# Fitting an antibody to a HicB antitoxin

How do you grip a surface that is acidic, greasy and polar all at once? Our site, on a type II toxin-antitoxin system HicB family antitoxin from an Anaerolineae bacterium, sets carboxylates beside aromatic rings on a helical face, with a strand's backbone exposed alongside. A binder has to repay each of these for the water it displaces.

Here is the target: MNNNPQHDLAYYLTLPYTIEVIADEDGGWFVHIPLLEGCMSQGDTWEEVLEMINDAKEGWLWVALKYGHIIPEPSVIEMQALQVE

And here is our starting antibody Fv: VH: DVQLQESGPSLVKPSQTLSLTCSVTGDSITSDLWSWIRKFPGNRLEYMGYVRPDGYTYYNPSLKSRISITRDTSKNQYYLDLNSVTTEDTATYYCANVLKGYWGQGTLVTVSA VL: DIVLTQSPATLSVTPGNSVSLSCRASQSVMVILHWYQQKSHESPRLLIKYASTLHSGIPSRFRGRGRGTRFRLSINSVETEDFGMYFCQQVFSDPGTFGGGTKLEIK

Modelled complex:
Amino acid sequence: MNNNPQHDLAYYLTLPYTIEVIADEDGGWFVHIPLLEGCMSQGDTWEEVLEMINDAKEGWLWVALKYGHIIPEPSVIEMQALQVE
Amino acid sequence: DVQLQESGPSLVKPSQTLSLTCSVTGDSITSDLWSWIRKFPGNRLEYMGYVRPDGYTYYNPSLKSRISITRDTSKNQYYLDLNSVTTEDTATYYCANVLKGYWGQGTLVTVSA
Amino acid sequence: DIVLTQSPATLSVTPGNSVSLSCRASQSVMVILHWYQQKSHESPRLLIKYASTLHSGIPSRFRGRGRGTRFRLSINSVETEDFGMYFCQQVFSDPGTFGGGTKLEIK
Repeated sequence: MNNNPQHDLAYYLTLPYTIEVIADEDGGWFVHIPLLEGCMSQGDTWEEVLEMINDAKEGWLWVALKYGHIIPEPSVIEMQALQVE
Repeated sequence: DVQLQESGPSLVKPSQTLSLTCSVTGDSITSDLWSWIRKFPGNRLEYMGYVRPDGYTYYNPSLKSRISITRDTSKNQYYLDLNSVTTEDTATYYCANVLKGYWGQGTLVTVSA
Repeated sequence: DIVLTQSPATLSVTPGNSVSLSCRASQSVMVILHWYQQKSHESPRLLIKYASTLHSGIPSRFRGRGRGTRFRLSINSVETEDFGMYFCQQVFSDPGTFGGGTKLEIK
């Protein structure tokens, strides 16, 4: 049964997943992608964590594609609300 | 919390089939990837195989046709069968979800005449 | 199979000092490289996934970096609870493989 569209990694990397950013108590940053369970990073500078969350997203999506996990997609409503949490 | 526990014999004779059960609590075995991994004496780890949510199984070619991984969704358990064992199959066997870091306690299986 | 080579095989350190462990892959695994700790008589404990993502509950003194074929795990200010075996693992290509391990021991 071919119910999972033949979307590749490039397709999912174009989707507007919300990234939540939280300032850490010691001046660092914690970031995660709520829709992609366990996709997160942390670091000392904003620039570092943004680069790391992009790597984490790539890895998360690659692994999900390889093992046939369900990949949540942002809804139309979520896509329209990208600048709100 | 998710917990995994291996069960089965600790001693198996050469040429017999090694059969292990992994009991999973706190998560459904049909919603994630579940694996068997073994650790040989000397700290070498081998990824034996996995079962995907859709039921597809992958087996390490090093085990050829000796390995089978199955599951019983009503019991939330999955199983390892390893046929025609030799003393080289002596190892600690783990059931695991390696992507989320869930591991059983491990069970030592000794293959000895 | 993708071979993961860890170095050094053994690393002796005084608590409070920092260390770095190396893992080299025989071919690119992108960022699909995870790090585990295993103490005697315990199950492996996931530390880092996707090369750099700290697993939930793991202290921030653990940090992972790398992409492609070269990866490092750093431990800042080693604590006595950190001694044990450390393994890298790739699941980029089937079969997944593990490195031979680095033993972190008290100096």

Every structure and outcome you will meet is a model's prediction, untested at the bench. Numbering runs sequentially along each chain. Antibody residues are labelled heavy or light, and unlabelled ones belong to the target. Each mutant is compared with the parent sequence, the best design so far.

## The strand and its neighbours

We begin with heavy L33Y + light S52N. The leucine, in CDR-H1, rests against target Y67, and the serine, in CDR-L2, against M52. When it comes to this pair, predicted binding gets better, and we keep both substitutions. The tyrosine still meets Y67. The asparagine touches M52 and hydrogen-bonds to its backbone and to S41, plausibly because an amide can both donate and accept.

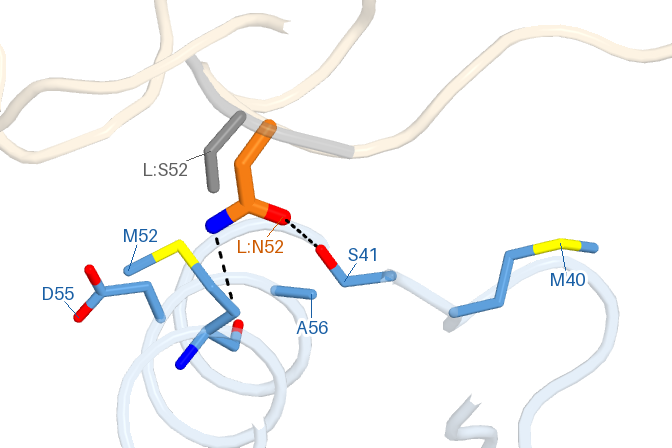
Light S52N near target S41 and M52, with the old side chain gray, the new one orange and target residues blue. In every panel, a dashed line is a polar contact in that particular model; a bond that most other predictions lack is treated as absent in the text.

Light N52S changes just that amide, the partner of S41 and M52. Given this reversal, the mutant is expected to fall short of the parent sequence. Serine only grazes M52, apparently too short for those hydrogen bonds, so the asparagine seems to contribute in its own right.

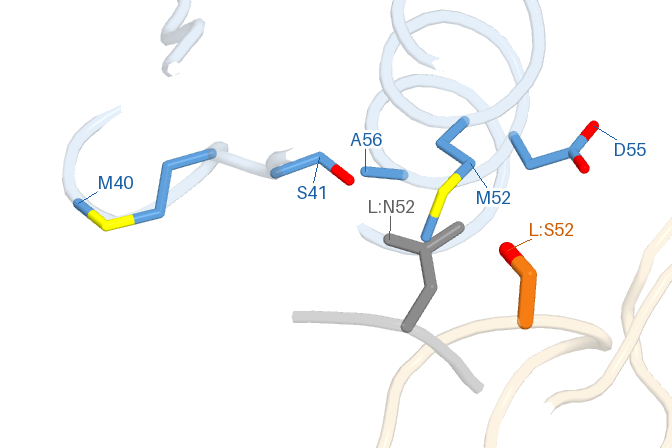
Light N52S near target S41 and M52.

Light N52K puts a long cation in place of the same hydrogen bonds. The modelled complex binds far less tightly. Lysine forms salt bridges with E51 and D55, but the bonds to S41 go, and light R65 loses Q42, E48 and M52. New charge pairs seem poor compensation for that network.

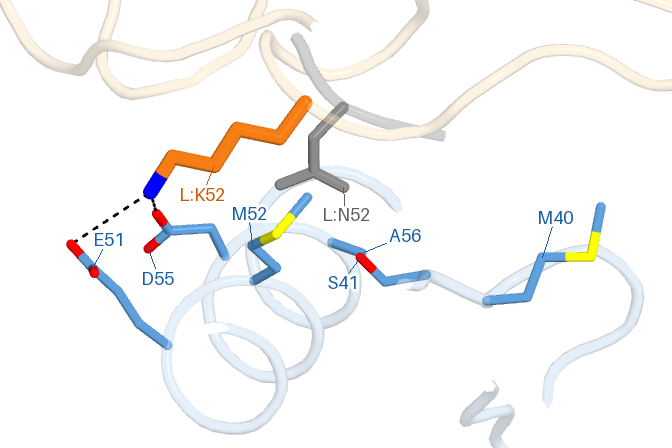
Light N52K near target S41, E51, M52 and D55.

Next comes heavy D32R + light T53R. The aspartate hydrogen-bonds to H69, while the threonine touches M40 and bonds to its backbone. In this mutant, predicted recognition is much poorer. Heavy R32 scarcely reaches H69, light R53 bonds to the G38 backbone instead, and light R67 loses E58. Either arginine could be responsible.

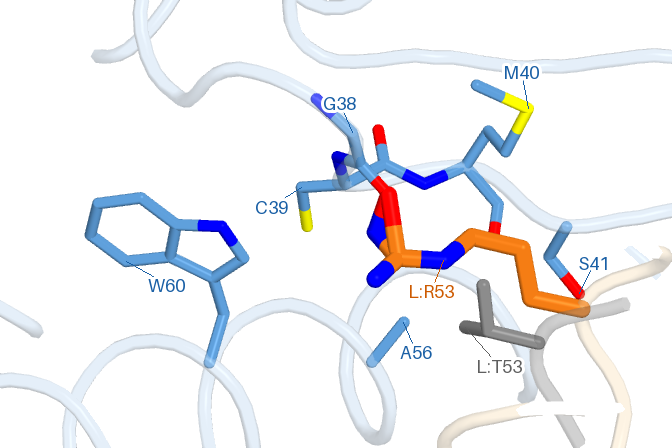
Light T53R near target G38 and M40.

In light I32N + N52S, we replace a CDR-L1 isoleucine lying across G59, W62 and V63, along with the amide at S41. Versus the parent sequence, this is predicted to bind far worse. The model cannot place it reliably, so we have no contacts to read. Putting a polar group against a greasy patch may compound the serine's cost.

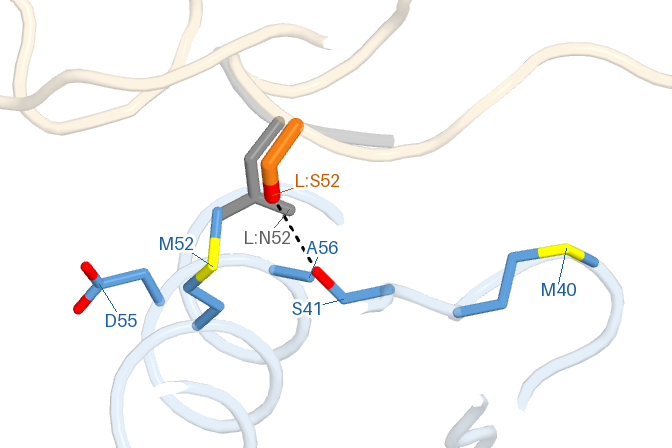
Light N52S, one of the paired substitutions, near target S41 and M52.

Light T53I exchanges the hydroxyl at the M40 backbone for hydrocarbon. Note what happens: computed binding goes down. Isoleucine touches M40 and A56, but the backbone bond disappears and neighbouring light N52 loses part of its network. In these surroundings, the extra packing apparently does not cover the loss.

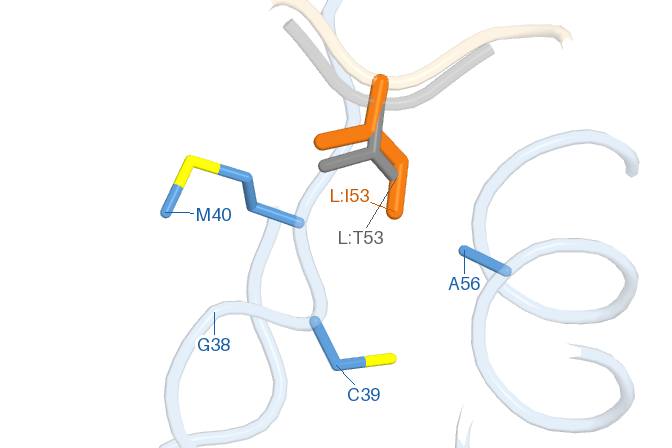
Light T53I near target M40 and A56.

## The aromatic patch

Heavy Y33K replaces the ring lying against Y67. With this substitution, predicted binding gets worse. Lysine still touches Y67, so the contacts alone do not explain it, though a flexible chain may make a poorer partner than a flat ring.

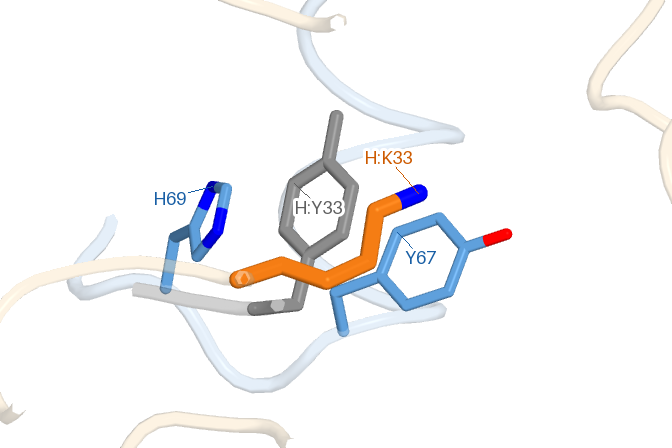
Heavy Y33K near target Y67 and H69.

Now take light M30L + N52S. The CDR-L1 methionine spans E58 and W62, and the asparagine holds S41 and M52. This mutant is expected to fall short of the parent sequence. Leucine keeps only E58, serine finds no lasting partner, and the antibody shifts on the target. Since the serine is unfavorable alone, we cannot judge the leucine.

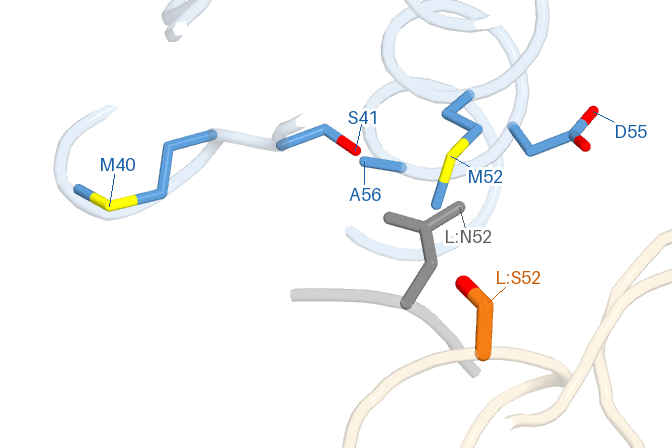
Light N52S, one of the paired substitutions, near target S41 and M52.

Light F92V shrinks the CDR-L3 side chain that meets W62. The resulting complex is predicted to bind far less tightly. Valine still reaches W62, but presumably covers less of the indole, and light N52 and R65 lose backbone hydrogen bonds elsewhere.

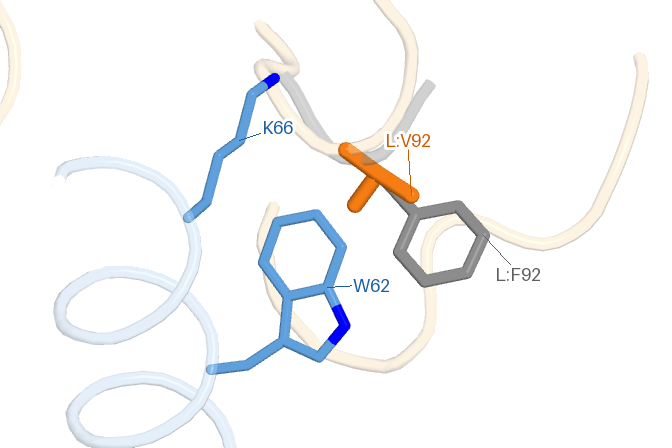
Light F92V near target W62 and K66.

Light I32L just moves a branch in the side chain over G59, W62 and V63. In this mutant, modelled recognition is poorer. Leucine keeps G59 and W62 but misses V63, suggesting that shape matters here as well as greasiness.

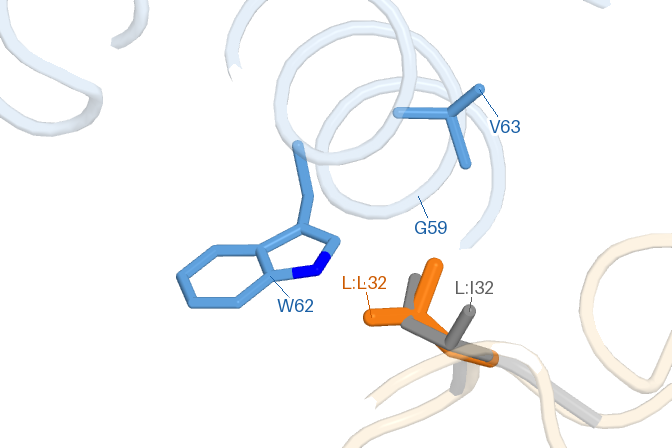
Light I32L near target G59, W62 and V63.

## The helical face and its carboxylates

Light M30R brings a charge to the methionine's place beside E58 and W62. Versus the parent sequence, it is predicted to bind better, so we carry it forward. Arginine gives up W62 and forms a salt bridge with E58, which light V31 now touches too. A carboxylate probably prefers guanidinium to a thioether.

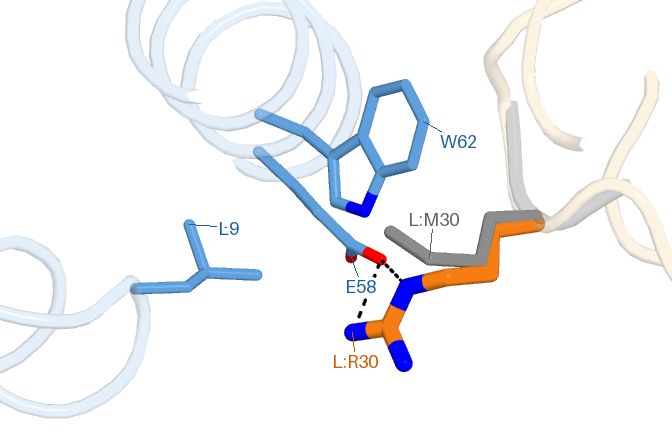
Light M30R near target E58 and W62.

Then we have light Y50I + T53I, both in CDR-L2. The tyrosine covers G59, W60 and V63, and the threonine holds M40. Note the result: predicted binding goes up, and both join the parent sequence. Light I50 touches only G59, and light I53 only A56. Thinner contacts hardly explain a gain. Light T53I was unfavorable by itself earlier, so perhaps its fit depends on a smaller neighbour.

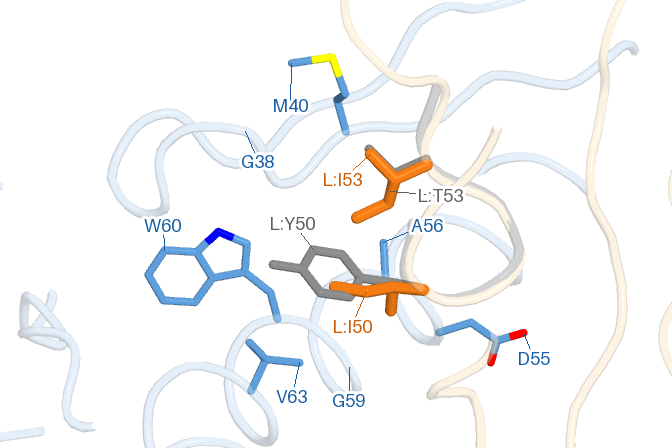
Light Y50I + T53I near target M40, A56, G59, W60 and V63.

Light F92I revisits the ring against W62. When it comes to this substitution, computed binding gets worse. Isoleucine keeps that contact, but light D94 loses its salt bridge with K66. As with valine, a branched aliphatic group seems an inadequate substitute for the ring.

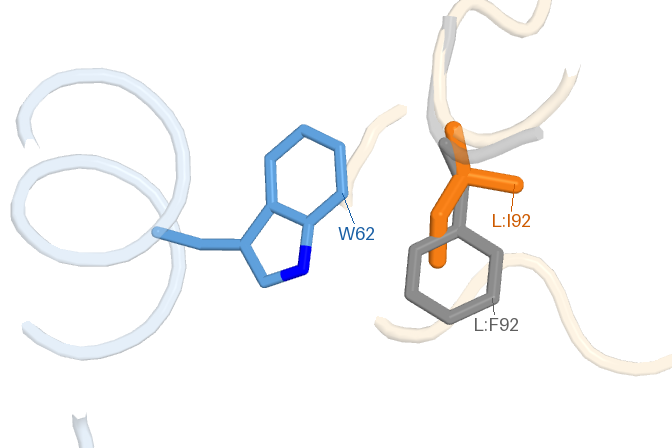
Light F92I near target W62.

Light R30E + V31P changes the arginine paired with E58 and the valine against D55. Given these substitutions, we expect binding to fall far short of the parent sequence. Glutamate has no stable partner, and proline merely brushes G59. Repulsion from E58 is a likely cause, though proline may also distort the loop.

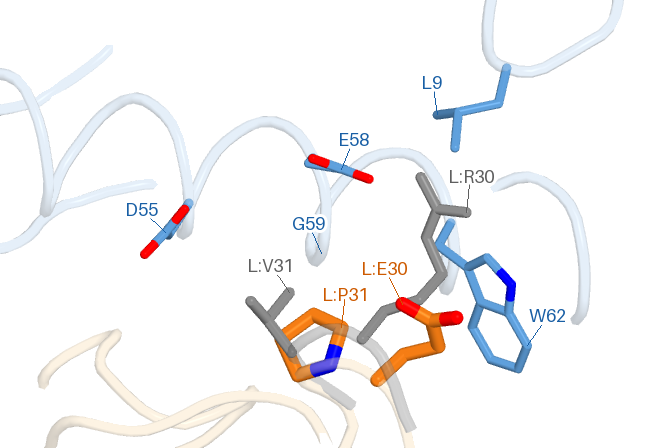
Light R30E + V31P near target D55, E58 and G59.

Light V31N + N52L makes the position at D55 polar and the one at S41 and M52 nonpolar. The modelled complex binds less tightly. Light N31 bonds to the D55 backbone, and leucine nestles among S41, M52, D55 and A56. Losing the amide's hydrogen bonds could explain this, although neither substitution is tested alone.

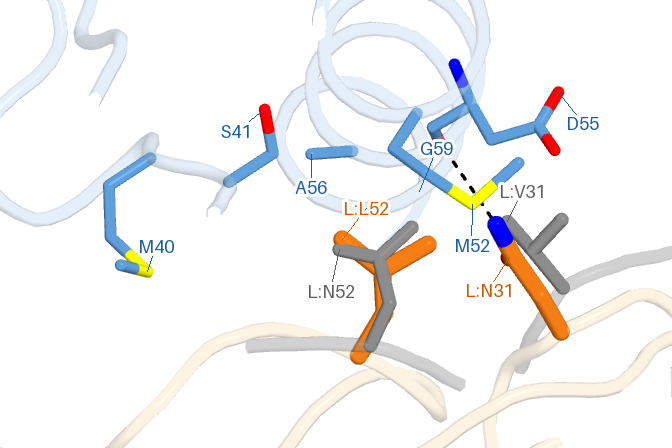
Light V31N + N52L near target S41, M52, D55 and A56.

## Across both chains

Consider heavy Y33K + light R30Y. The tyrosine now bonds to the K66 backbone as well as touching Y67, and the arginine pairs with E58. In this mutant, predicted recognition is poorer. Lysine keeps only Y67, while light Y30 hydrogen-bonds to E58 and touches W62. The lysine was already unfavorable, so the cost of giving up the salt bridge is uncertain.

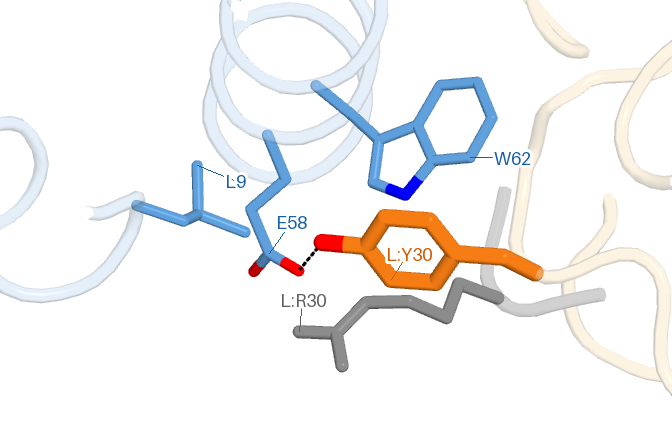
Light R30Y near target E58 and W62.

Heavy Y33S + light I50Y alters that same ring at K66 and Y67, plus the isoleucine over G59. Versus the parent sequence, it is predicted to bind far worse. Serine leaves Y67 for a hydrogen bond to H69, and light Y50 regains W60 and V63. The missing heavy-chain ring, a crowded light I53, or both may be at fault.

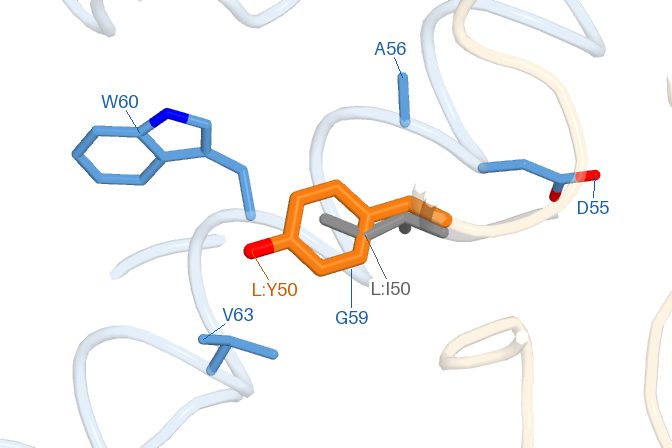
Light I50Y near target G59, W60 and V63.

Light I53V + F92P trims the side chains against A56 and W62. Note here that computed binding goes down sharply. Valine touches M40 and A56, while proline meets W62 and the backbone there bonds to K66. Losing the ring would fit the other results at light 92, but valine may share the blame.

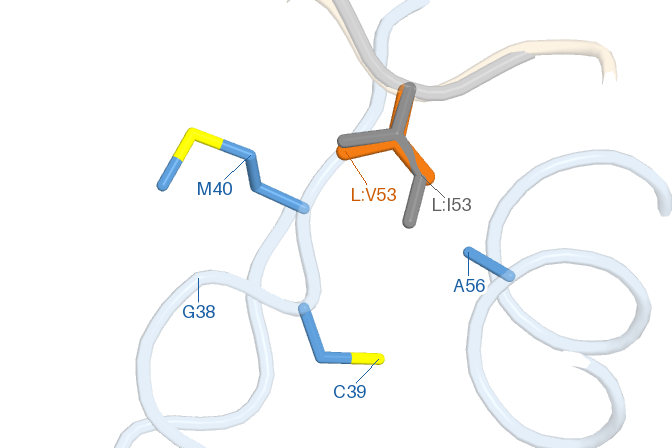
Light I53V near target M40 and A56.

## What this surface asks for

The best design carries heavy L33Y and light M30R + Y50I + S52N + T53I. It is predicted to bind far better than the start, with a confidently modelled interface.

Its sequence is: VH: DVQLQESGPSLVKPSQTLSLTCSVTGDSITSDYWSWIRKFPGNRLEYMGYVRPDGYTYYNPSLKSRISITRDTSKNQYYLDLNSVTTEDTATYYCANVLKGYWGQGTLVTVSA VL: DIVLTQSPATLSVTPGNSVSLSCRASQSVRVILHWYQQKSHESPRLLIKIANILHSGIPSRFRGRGRGTRFRLSINSVETEDFGMYFCQQVFSDPGTFGGGTKLEIK

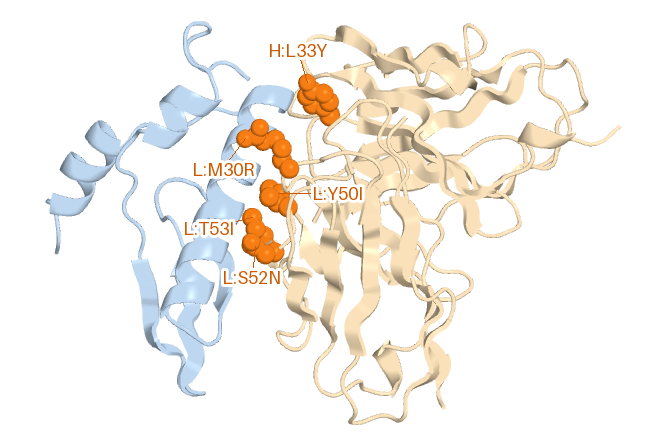
The final complex, with the target pale blue, the binder pale orange and side chains that differ from the start as orange spheres.

So what do the predictions favor? They favor an amide at light 52 for S41 and the M52 backbone, and arginine at light 30 for E58. They favor rings at heavy 33 and light 92, facing Y67 and W62, and isoleucine at light 32 over G59 and W62. Isoleucines at light 50 and 53, against G59 and A56, are supported only as a pair.

The modelled interface also uses salt bridges that we never vary: light framework R63, R65 and R67 with D44, E48, D55 and E58, and light D94 with K66.

The predictions argue against trading those rings for smaller or flexible side chains, against lysine at light 52, and, more tentatively, against an acid facing E58 or a polar group at light 32. On this surface, an added contact seems useful only if it spares the ones around it.